Researcher: The target is UspA, a putative universal stress protein from Nonlabens ulvanivorans, possibly just one domain of it. Its site combines an exposed strand, neighbouring loops and a helix. The binder is an 87-residue minibinder.

Target sequence: MKKILLPTDFSKASINAMEYAVQLFKNEKCTFYVLNTYEPVALYTSTTYGNDPGLDLEIGELFKKKSKEQVQKVIDEVSSKYEDEHHHYKVISTFNMLSIEVNQLVKDYNIELIIMGDKWSYWS

Starting binder: DNNYLIKLYLFSKDTIVLYIRIDEDISEEEKKEAIEEAKKLVRIKGYKSVILVVKSKKKKEFAEELIKEIEEEAKKQGKKLEVYRLN

In silico complex, binder last:
């Protein structure tokens, strides 16, 4: 069973990388870990911060929900286009910096390959 | 000083989250300001989709007016809008 990490920011490049990976491993037993990391950072704030101690939690829960939904949507699109009974998909949606999360997942799951954007890296 | 809070976050390259909290003591002038400020943020170029989050415990009538105004602006800009209502 090959373990492949597929980071996505939902861009065309990331989806193309996923399609490439799925086709490259046609007929091979693979688990594709589809990863989206998020860090909610305000790009704009009105002139006054109100006291809202639950704001960070509410935003975090929303981002996680939308991240999971979008990852699943991408999985559904790719898997329906390139059906393969040997392929399994796992959703990973995490509040983290991408580089930190990738390093953790490689160690924790013994990821063999990372394919992202227009590149890929072998990890062993 | 203001009895509302507006924050904008980048969710993805094409999608923003527009978070709006409406406080109980919001004045009529602040209501007008919040609407215009939110509409300006919807007009920002480079985004195709908006996730609107409106939190209001006791000003639900204004919250719905605000949502309608933002829906109209998103339609004018050709942007997708998804709305979440929080208490």
């Amino acid at each position: 069973m090959k373990k492949i990490l597929l980071p996505t920011d939902f861009s065309k490049a990331s989806i193309n990388a996923m399609e490439y990976a799925v086709q490259l491993f046609k007929n091979e037993k693979c688990t594709f870990y589809v990863l989206n990391t998020y860090e909610p950072v305000a790009l704009y704030t009105s002139t006054t911060y109100g006291n809202d101690p639950g704001l960070d939690l509410e935003i975090g829960e929303l981002f996680k929900k939308k991240s999971k939904e979008q990852v699943q949507k991408v999985i559904d699109e790719v898997s329906s286009k390139y059906e393969d009974e040997h392929h399994h998909y796992k959703v990973i949606s995490t509040f983290n910096m991408l580089s930190i999360e990738v390093n953790q997942l490689v160690k924790d799951y013994n990821i063999e390959l990372i394919i992202m954007g227009d590149k890929w890296s072998y990890w062993s | 000083d203001n009895n509302y809070l507006i924050k904008l976050y980048l969710f993805s390259k094409d999608t923003i989250v527009l978070y709006i909290r409406i406080d109980e003591d919001i004045s009529e002038e602040e209501k007008k300001e919040a609407i215009e400020e939110a509409k300006k943020l919807v007009r920002i170029k480079g985004y195709k989709s908006v996730i609107l989050v409106v939190k209001s415990k006791k000003k639900k009538e204004f919250a719905e007016e605000l949502i309608k105004e933002i829906e109209e602006e998103a339609k004018k800009q050709g942007k997708k809008l998804e709305v979440y209502r929080l208490n």

Modeller: Every structure and binding outcome here is computed, and none is measured. The binder's first strand pairs with the target's backbone at L43, Y44 and S46, while its sheet lies against the target helix around L55 to K66.

Researcher: The first candidate is Y9W+E37L+E82D+L86I. Binder Y9 rests against target P40, V41, A42, I59 and F63. Binder E37 hydrogen-bonds to target Y44, E82 pairs with K66, and L86 grazes E58.

Modeller: It is far inferior by the score, with no reliable placement on the target. Tryptophan may crowd the tyrosine's niche, and leucine cannot make E37's hydrogen bond, but neither is tested alone.

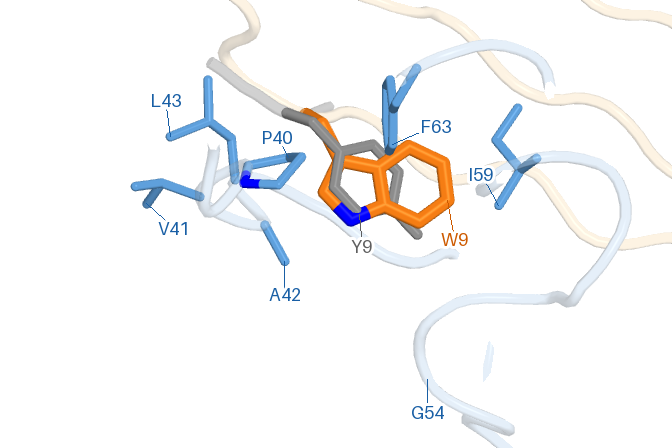
Y9W near target P40, I59 and F63, with old side chains gray, new ones orange and target residues blue in all close-ups. Throughout, dashed lines are the polar contacts of just the one model drawn; the text follows the consensus of the predictions, so the two can differ.

Researcher: What about D1E+E37Y? Binder D1 has no lasting contact, and E37 both packs against and hydrogen-bonds to target Y44.

Modeller: The calculation disfavors it. Y37 only brushes Y44, and E1 grazes target Y49. The lost hydrogen bond is a plausible cause.

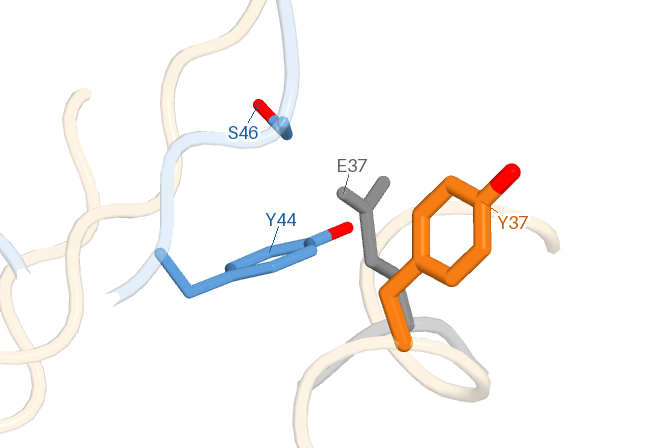
E37Y beside target Y44 and S46.

Researcher: Next is K13A+V53I. The binder's loop residue K13 has no regular partner, and V53 lightly touches target L62.

Modeller: This is expected to be a weaker binder. I53 packs against L62, but binder V17 loses that contact, and the binder's R21 and Y84 lose their links to target D52 and K65. The extra methyl group may displace neighbours.

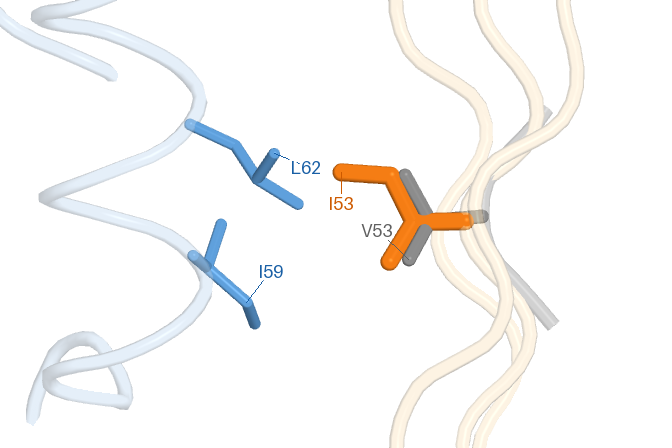
V53I near target I59 and L62.

Researcher: And K7S+V53I? Binder K7 lies against target T45 and L55, and V53 again starts at the edge of L62.

Modeller: The pair is inferior by the score. I53 reaches L62, but S7 is probably too short to replace lysine's packing. Both isoleucine candidates fall behind, though each carries another change.

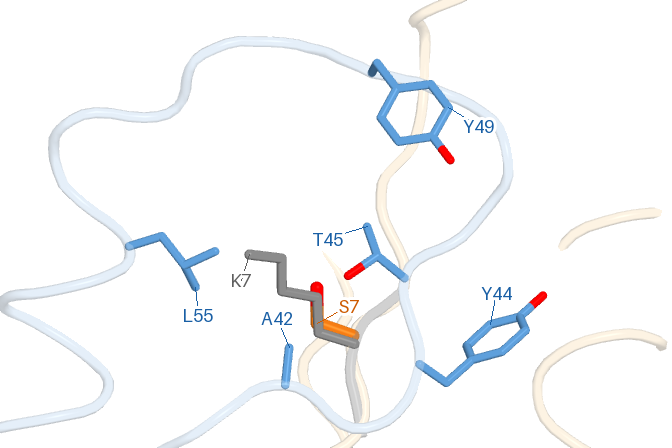
K7S near target Y44, T45 and L55.

Researcher: Consider N2Q+Y4D+E82D+L86G. Binder N2, Y4 and L86 skim target T47, S46 and E58 respectively, while E82 forms a salt bridge with K66.

Modeller: It is predicted to destabilize the complex greatly. D82 keeps the bridge and D4 meets target Y49, but binder K7 and V17 lose target L55 and L62. Glycine and aspartate are poor strand formers, so the sheet may suffer.

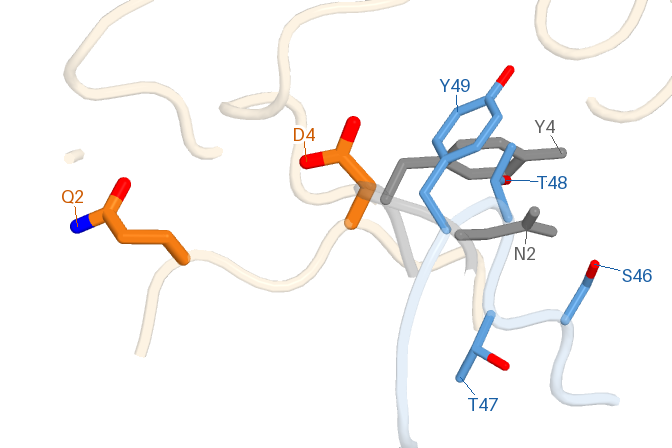
Y4D and N2Q near target S46 through Y49.

Researcher: How does L5V+F11L+V17Y+L86A fare? Binder F11 sits among target F10, F63, K66, S67 and Q70, and V17 touches L62 and F63. Binder L5 and L86 make only glancing contacts.

Modeller: It is strongly disfavored by the calculation, and its position is uncertain. Leucine may fill F11's aromatic niche poorly, although any of the substitutions could contribute.

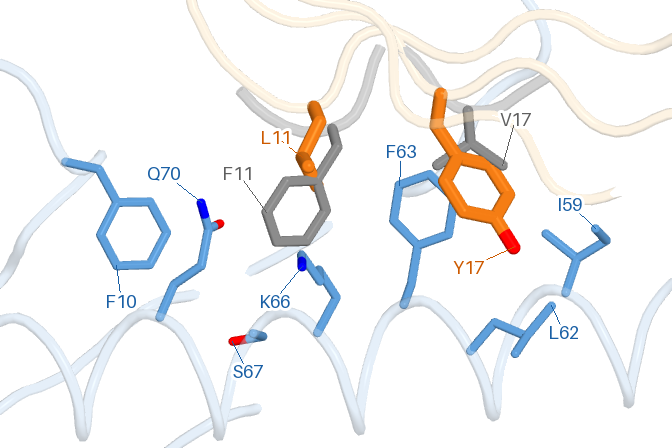
F11L and V17Y near target F10, L62 and F63.

Researcher: Now Y9V+R21K. Binder Y9 spans the target's P40 loop and helix, and R21 pairs with target D52.

Modeller: Expect a much weaker binder. K21 preserves the salt bridge, but V9 misses target A42, and binder F11 loses target S67 and Q70. A smaller side chain probably underfills this space and shifts the strand.

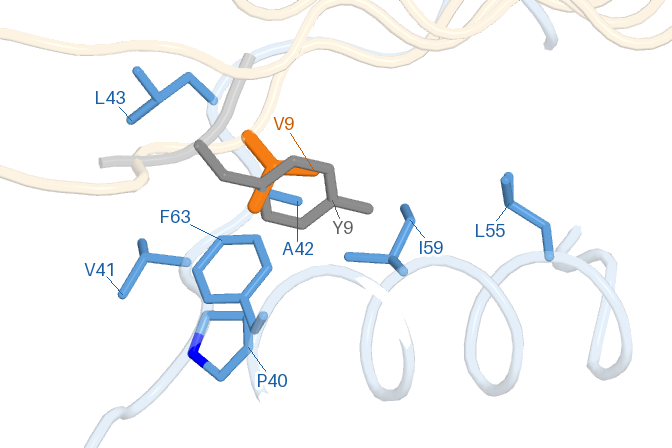
Y9V among target P40, A42, I59 and F63.

Researcher: What happens with N2G+Y4K? These binder residues just reach target T47 and S46.

Modeller: The score is essentially unchanged, so the starting binder remains the working design. K4 gains hydrogen bonds involving the backbone with target T47 and T48, while binder I6 loses one to S46 and K7 and L8 lose some packing. Gains and losses may cancel.

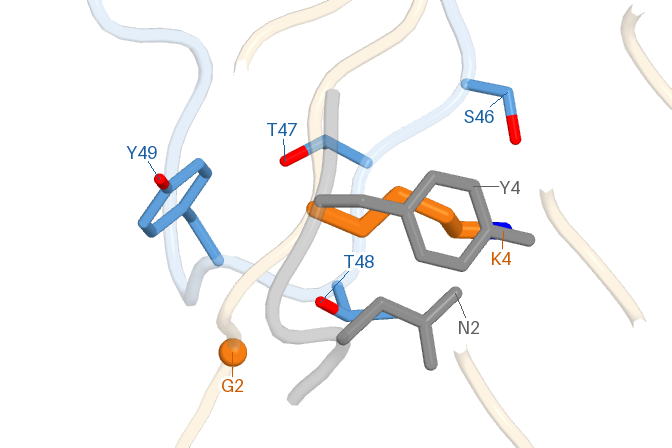
Y4K and N2G near target S46 through Y49.

Researcher: Take N2E+L8I+L10T+F11E. Binder N2 grazes target T47, L8 pairs with the L43 and Y44 backbone, L10 leans on L43, and F11 sits by F10 and F63.

Modeller: The calculation heavily disfavors it and finds no dependable arrangement. Threonine and glutamate bring polarity to largely nonpolar contacts, a likely cost.

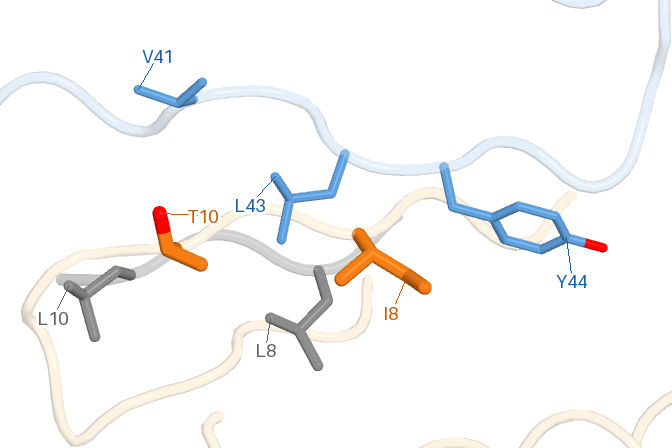
L8I and L10T near target V41, L43 and Y44.

Researcher: Then K7H+F11Q+L41I+E82M? Binder K7 touches target T45 and L55, F11 occupies its aromatic niche, L41 rests on target Y44, and E82 pairs with K66.

Modeller: It is much inferior by the score, without a trustworthy pose. Losing both an aromatic ring and a charge pair could explain that.

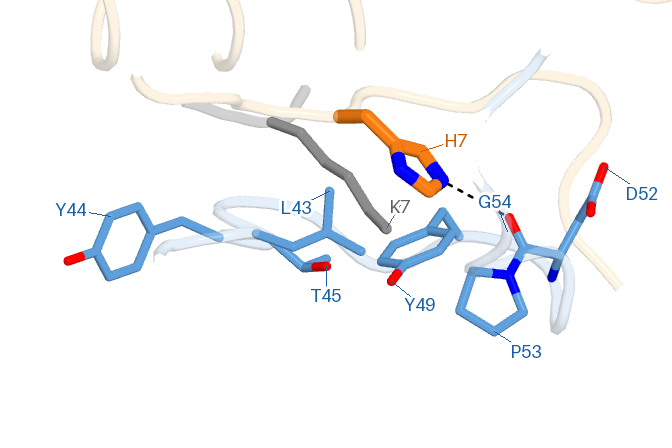
K7H near target Y44, T45 and D52.

Researcher: Next comes Y9W+V17W+E37H+Y84Q. Binder Y9 and V17 share target F63, E37 hydrogen-bonds to Y44, and Y84 contacts L62 and K65.

Modeller: This is expected to be a far weaker binder, with no convincing placement. The tryptophans may compete for room around F63.

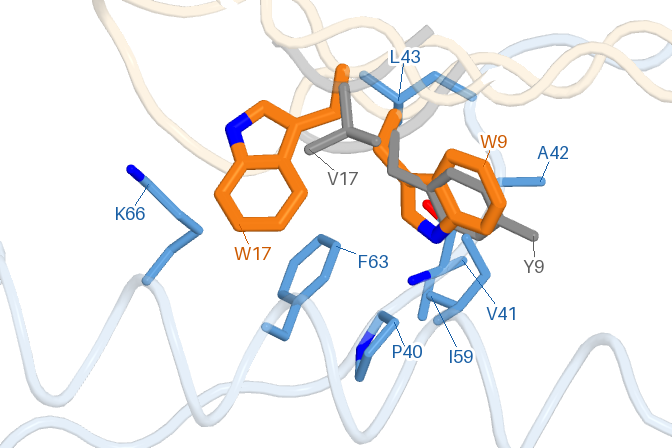
Y9W and V17W near target I59 and F63, with the variant laid onto the earlier design's pose.

Researcher: What of Y19H+L41Y? Binder Y19 covers target L55 and I59 and hydrogen-bonds to E58, while L41 touches target Y44.

Modeller: Substantial destabilization of the complex is predicted, and the pose is unresolved. Histidine may be too polar for that patch, or tyrosine too bulky beside Y44.

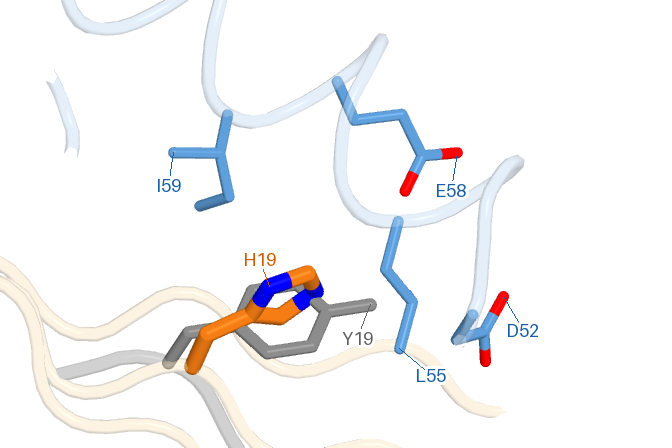
Y19H near target L55, E58 and I59.

Researcher: And Y4R+F11G+E37Y+K55F? Binder Y4 skims target S46, F11 contacts F10 and F63, E37 bonds to Y44, and K55 pairs with E58.

Modeller: It falls far behind by the score, with no credible docking position. Glycine removes F11's side chain and phenylalanine cannot form a salt bridge, so several losses probably add up.

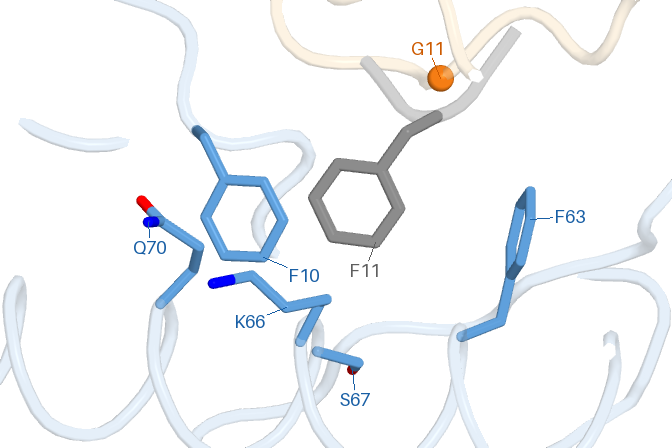
F11G near target F10, F63 and K66, with the variant laid onto the earlier design's pose.

Researcher: Consider F11W+L41S. Binder F11 nestles by target F10 and F63, and L41 lies on target Y44.

Modeller: The pair is sharply disfavored, again without a reliable pose. An aromatic ring alone may not suffice if its shape is different, though serine's short reach could also matter.

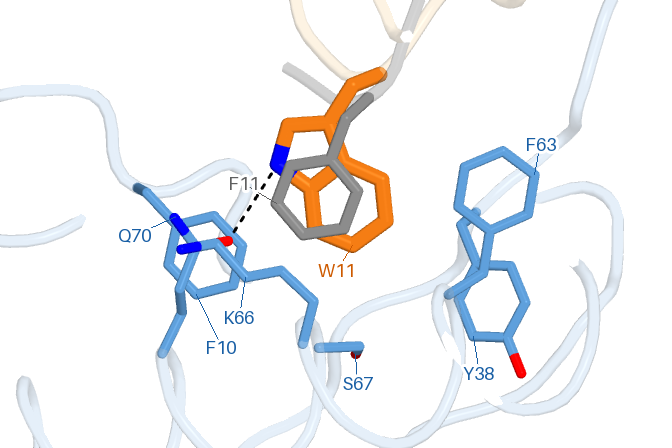
F11W among target F10, F63 and K66.

Researcher: How about D1Q+N2K? Binder D1 has no persistent contact, and N2 grazes target T47.

Modeller: This is superior by the score and becomes the working design. Neither new residue holds a steady contact, so the interface doesn't explain the gain. A more positive terminus might suit nearby acidic target residues, but that is speculation.

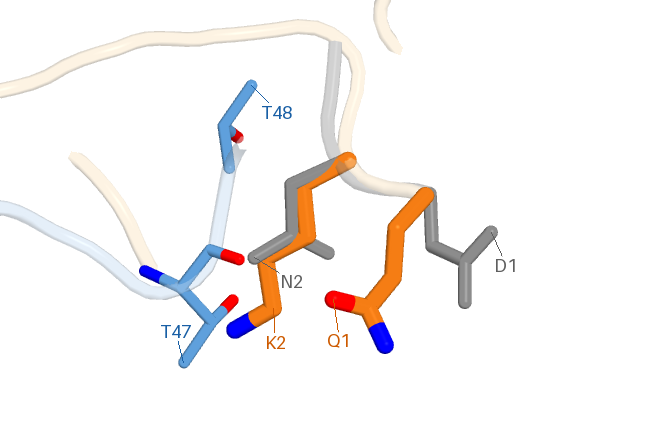
N2K and D1Q near target T47 and T48.

Researcher: On that background, L8P+L10S. Binder L8 makes backbone hydrogen bonds with target L43 and Y44, and both leucines pack against L43.

Modeller: It is predicted to destabilize the complex severely. P8 keeps the L43 bond but loses the one to Y44, binder I6 lets go of target S46, and S10 makes only faint contacts. Proline lacks a backbone NH, which probably disrupts strand pairing.

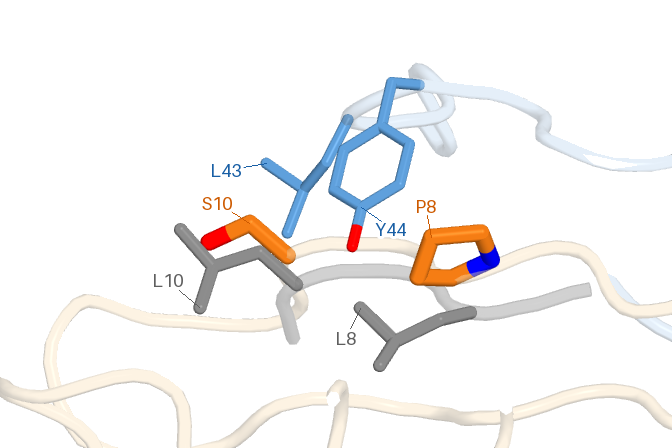
L8P and L10S beside target L43 and Y44.

Researcher: Next is Y19L+Y84E. Binder Y19 covers target L55 and I59 and bonds to E58. In the working design, Y84 packs against target L62.

Modeller: The calculation favors it, and both substitutions carry forward. L19 keeps the nonpolar contacts without the hydrogen bond, while E84 still touches L62 and forms salt bridges with target K65 and K66. Charge complementarity is the likely benefit, though it isn't isolated.

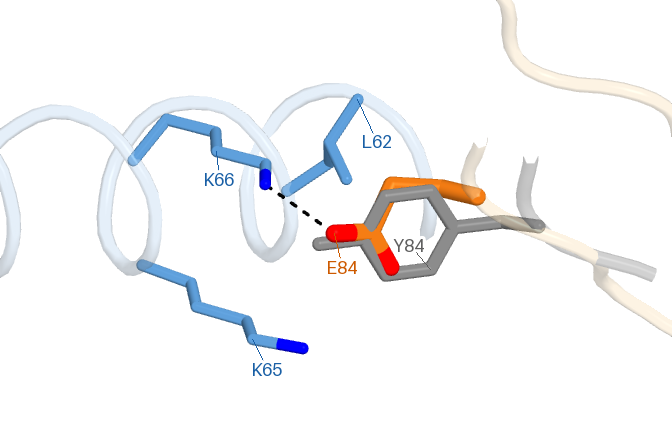
Y84E beside target L62, K65 and K66.

Researcher: Then K13P+V17F+L19Y+L41N? Binder K13 has no steady partner, V17 now touches target F63, L19 covers L55 and I59, and L41 rests on Y44.

Modeller: This is expected to be a stronger binder and becomes the working design. F17 spans target L62 and F63, and the restored Y19 regains its E58 hydrogen bond and also reaches L62. P13 meets target D9, and N41 stays against Y44. Fuller coverage of the helix may help, but credit belongs to the combination.

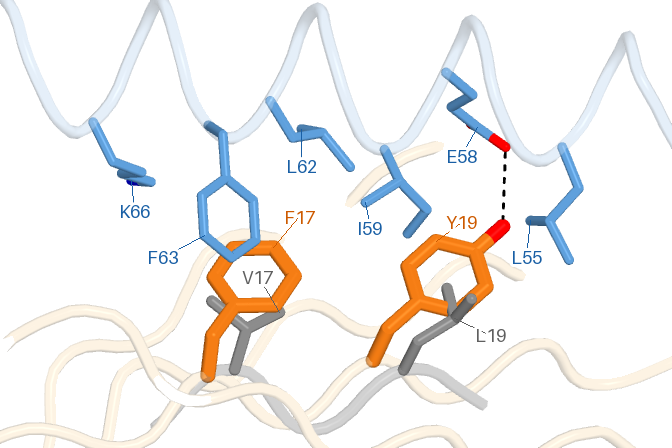
L19Y and V17F near target L55, E58, I59, L62 and F63.

Researcher: Which design is best overall?

Modeller: That last one, which differs from the start by D1Q+N2K+K13P+V17F+L41N+Y84E. It is far superior to the start by the score, with a confidently predicted interface.

Final binder: QKNYLIKLYLFSPDTIFLYIRIDEDISEEEKKEAIEEAKKNVRIKGYKSVILVVKSKKKKEFAEELIKEIEEEAKKQGKKLEVERLN

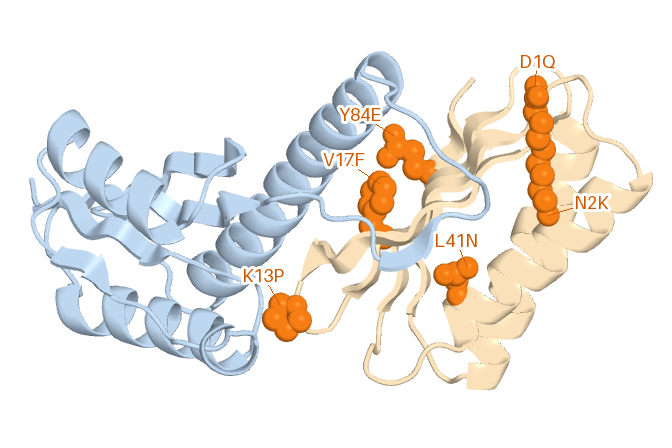
The whole final complex, with the target pale blue, the binder pale orange and side chains that differ from the start as orange spheres.

Researcher: So what does this target want from a binder?

Modeller: The predictions favor an unbroken strand, with binder I6 and L8 pairing to the target backbone at L43, Y44 and S46. They favor tyrosine at binder position 9, between target P40 and F63, and phenylalanine at 11, beside target F10 and F63. Every candidate altering either fares much worse, though always with other substitutions.

Along the target helix, they favor nonpolar coverage of L55, I59, L62 and F63, supplied by binder F17 and Y19, although leucine also serves at 19. Around it, they favor complementary polar groups: binder E82 and E84 facing the target's lysines, K55 facing target E58, and E37 hydrogen-bonding to target Y44.

They argue against proline in the pairing strand, polar replacements for binder L10 and F11, and, more tentatively, isoleucine at 53. Size needs to match the space: phenylalanine at 17 appears in the best design, while tyrosine or tryptophan there, and tryptophan at 9 or 11, appear only in strongly disfavored combinations.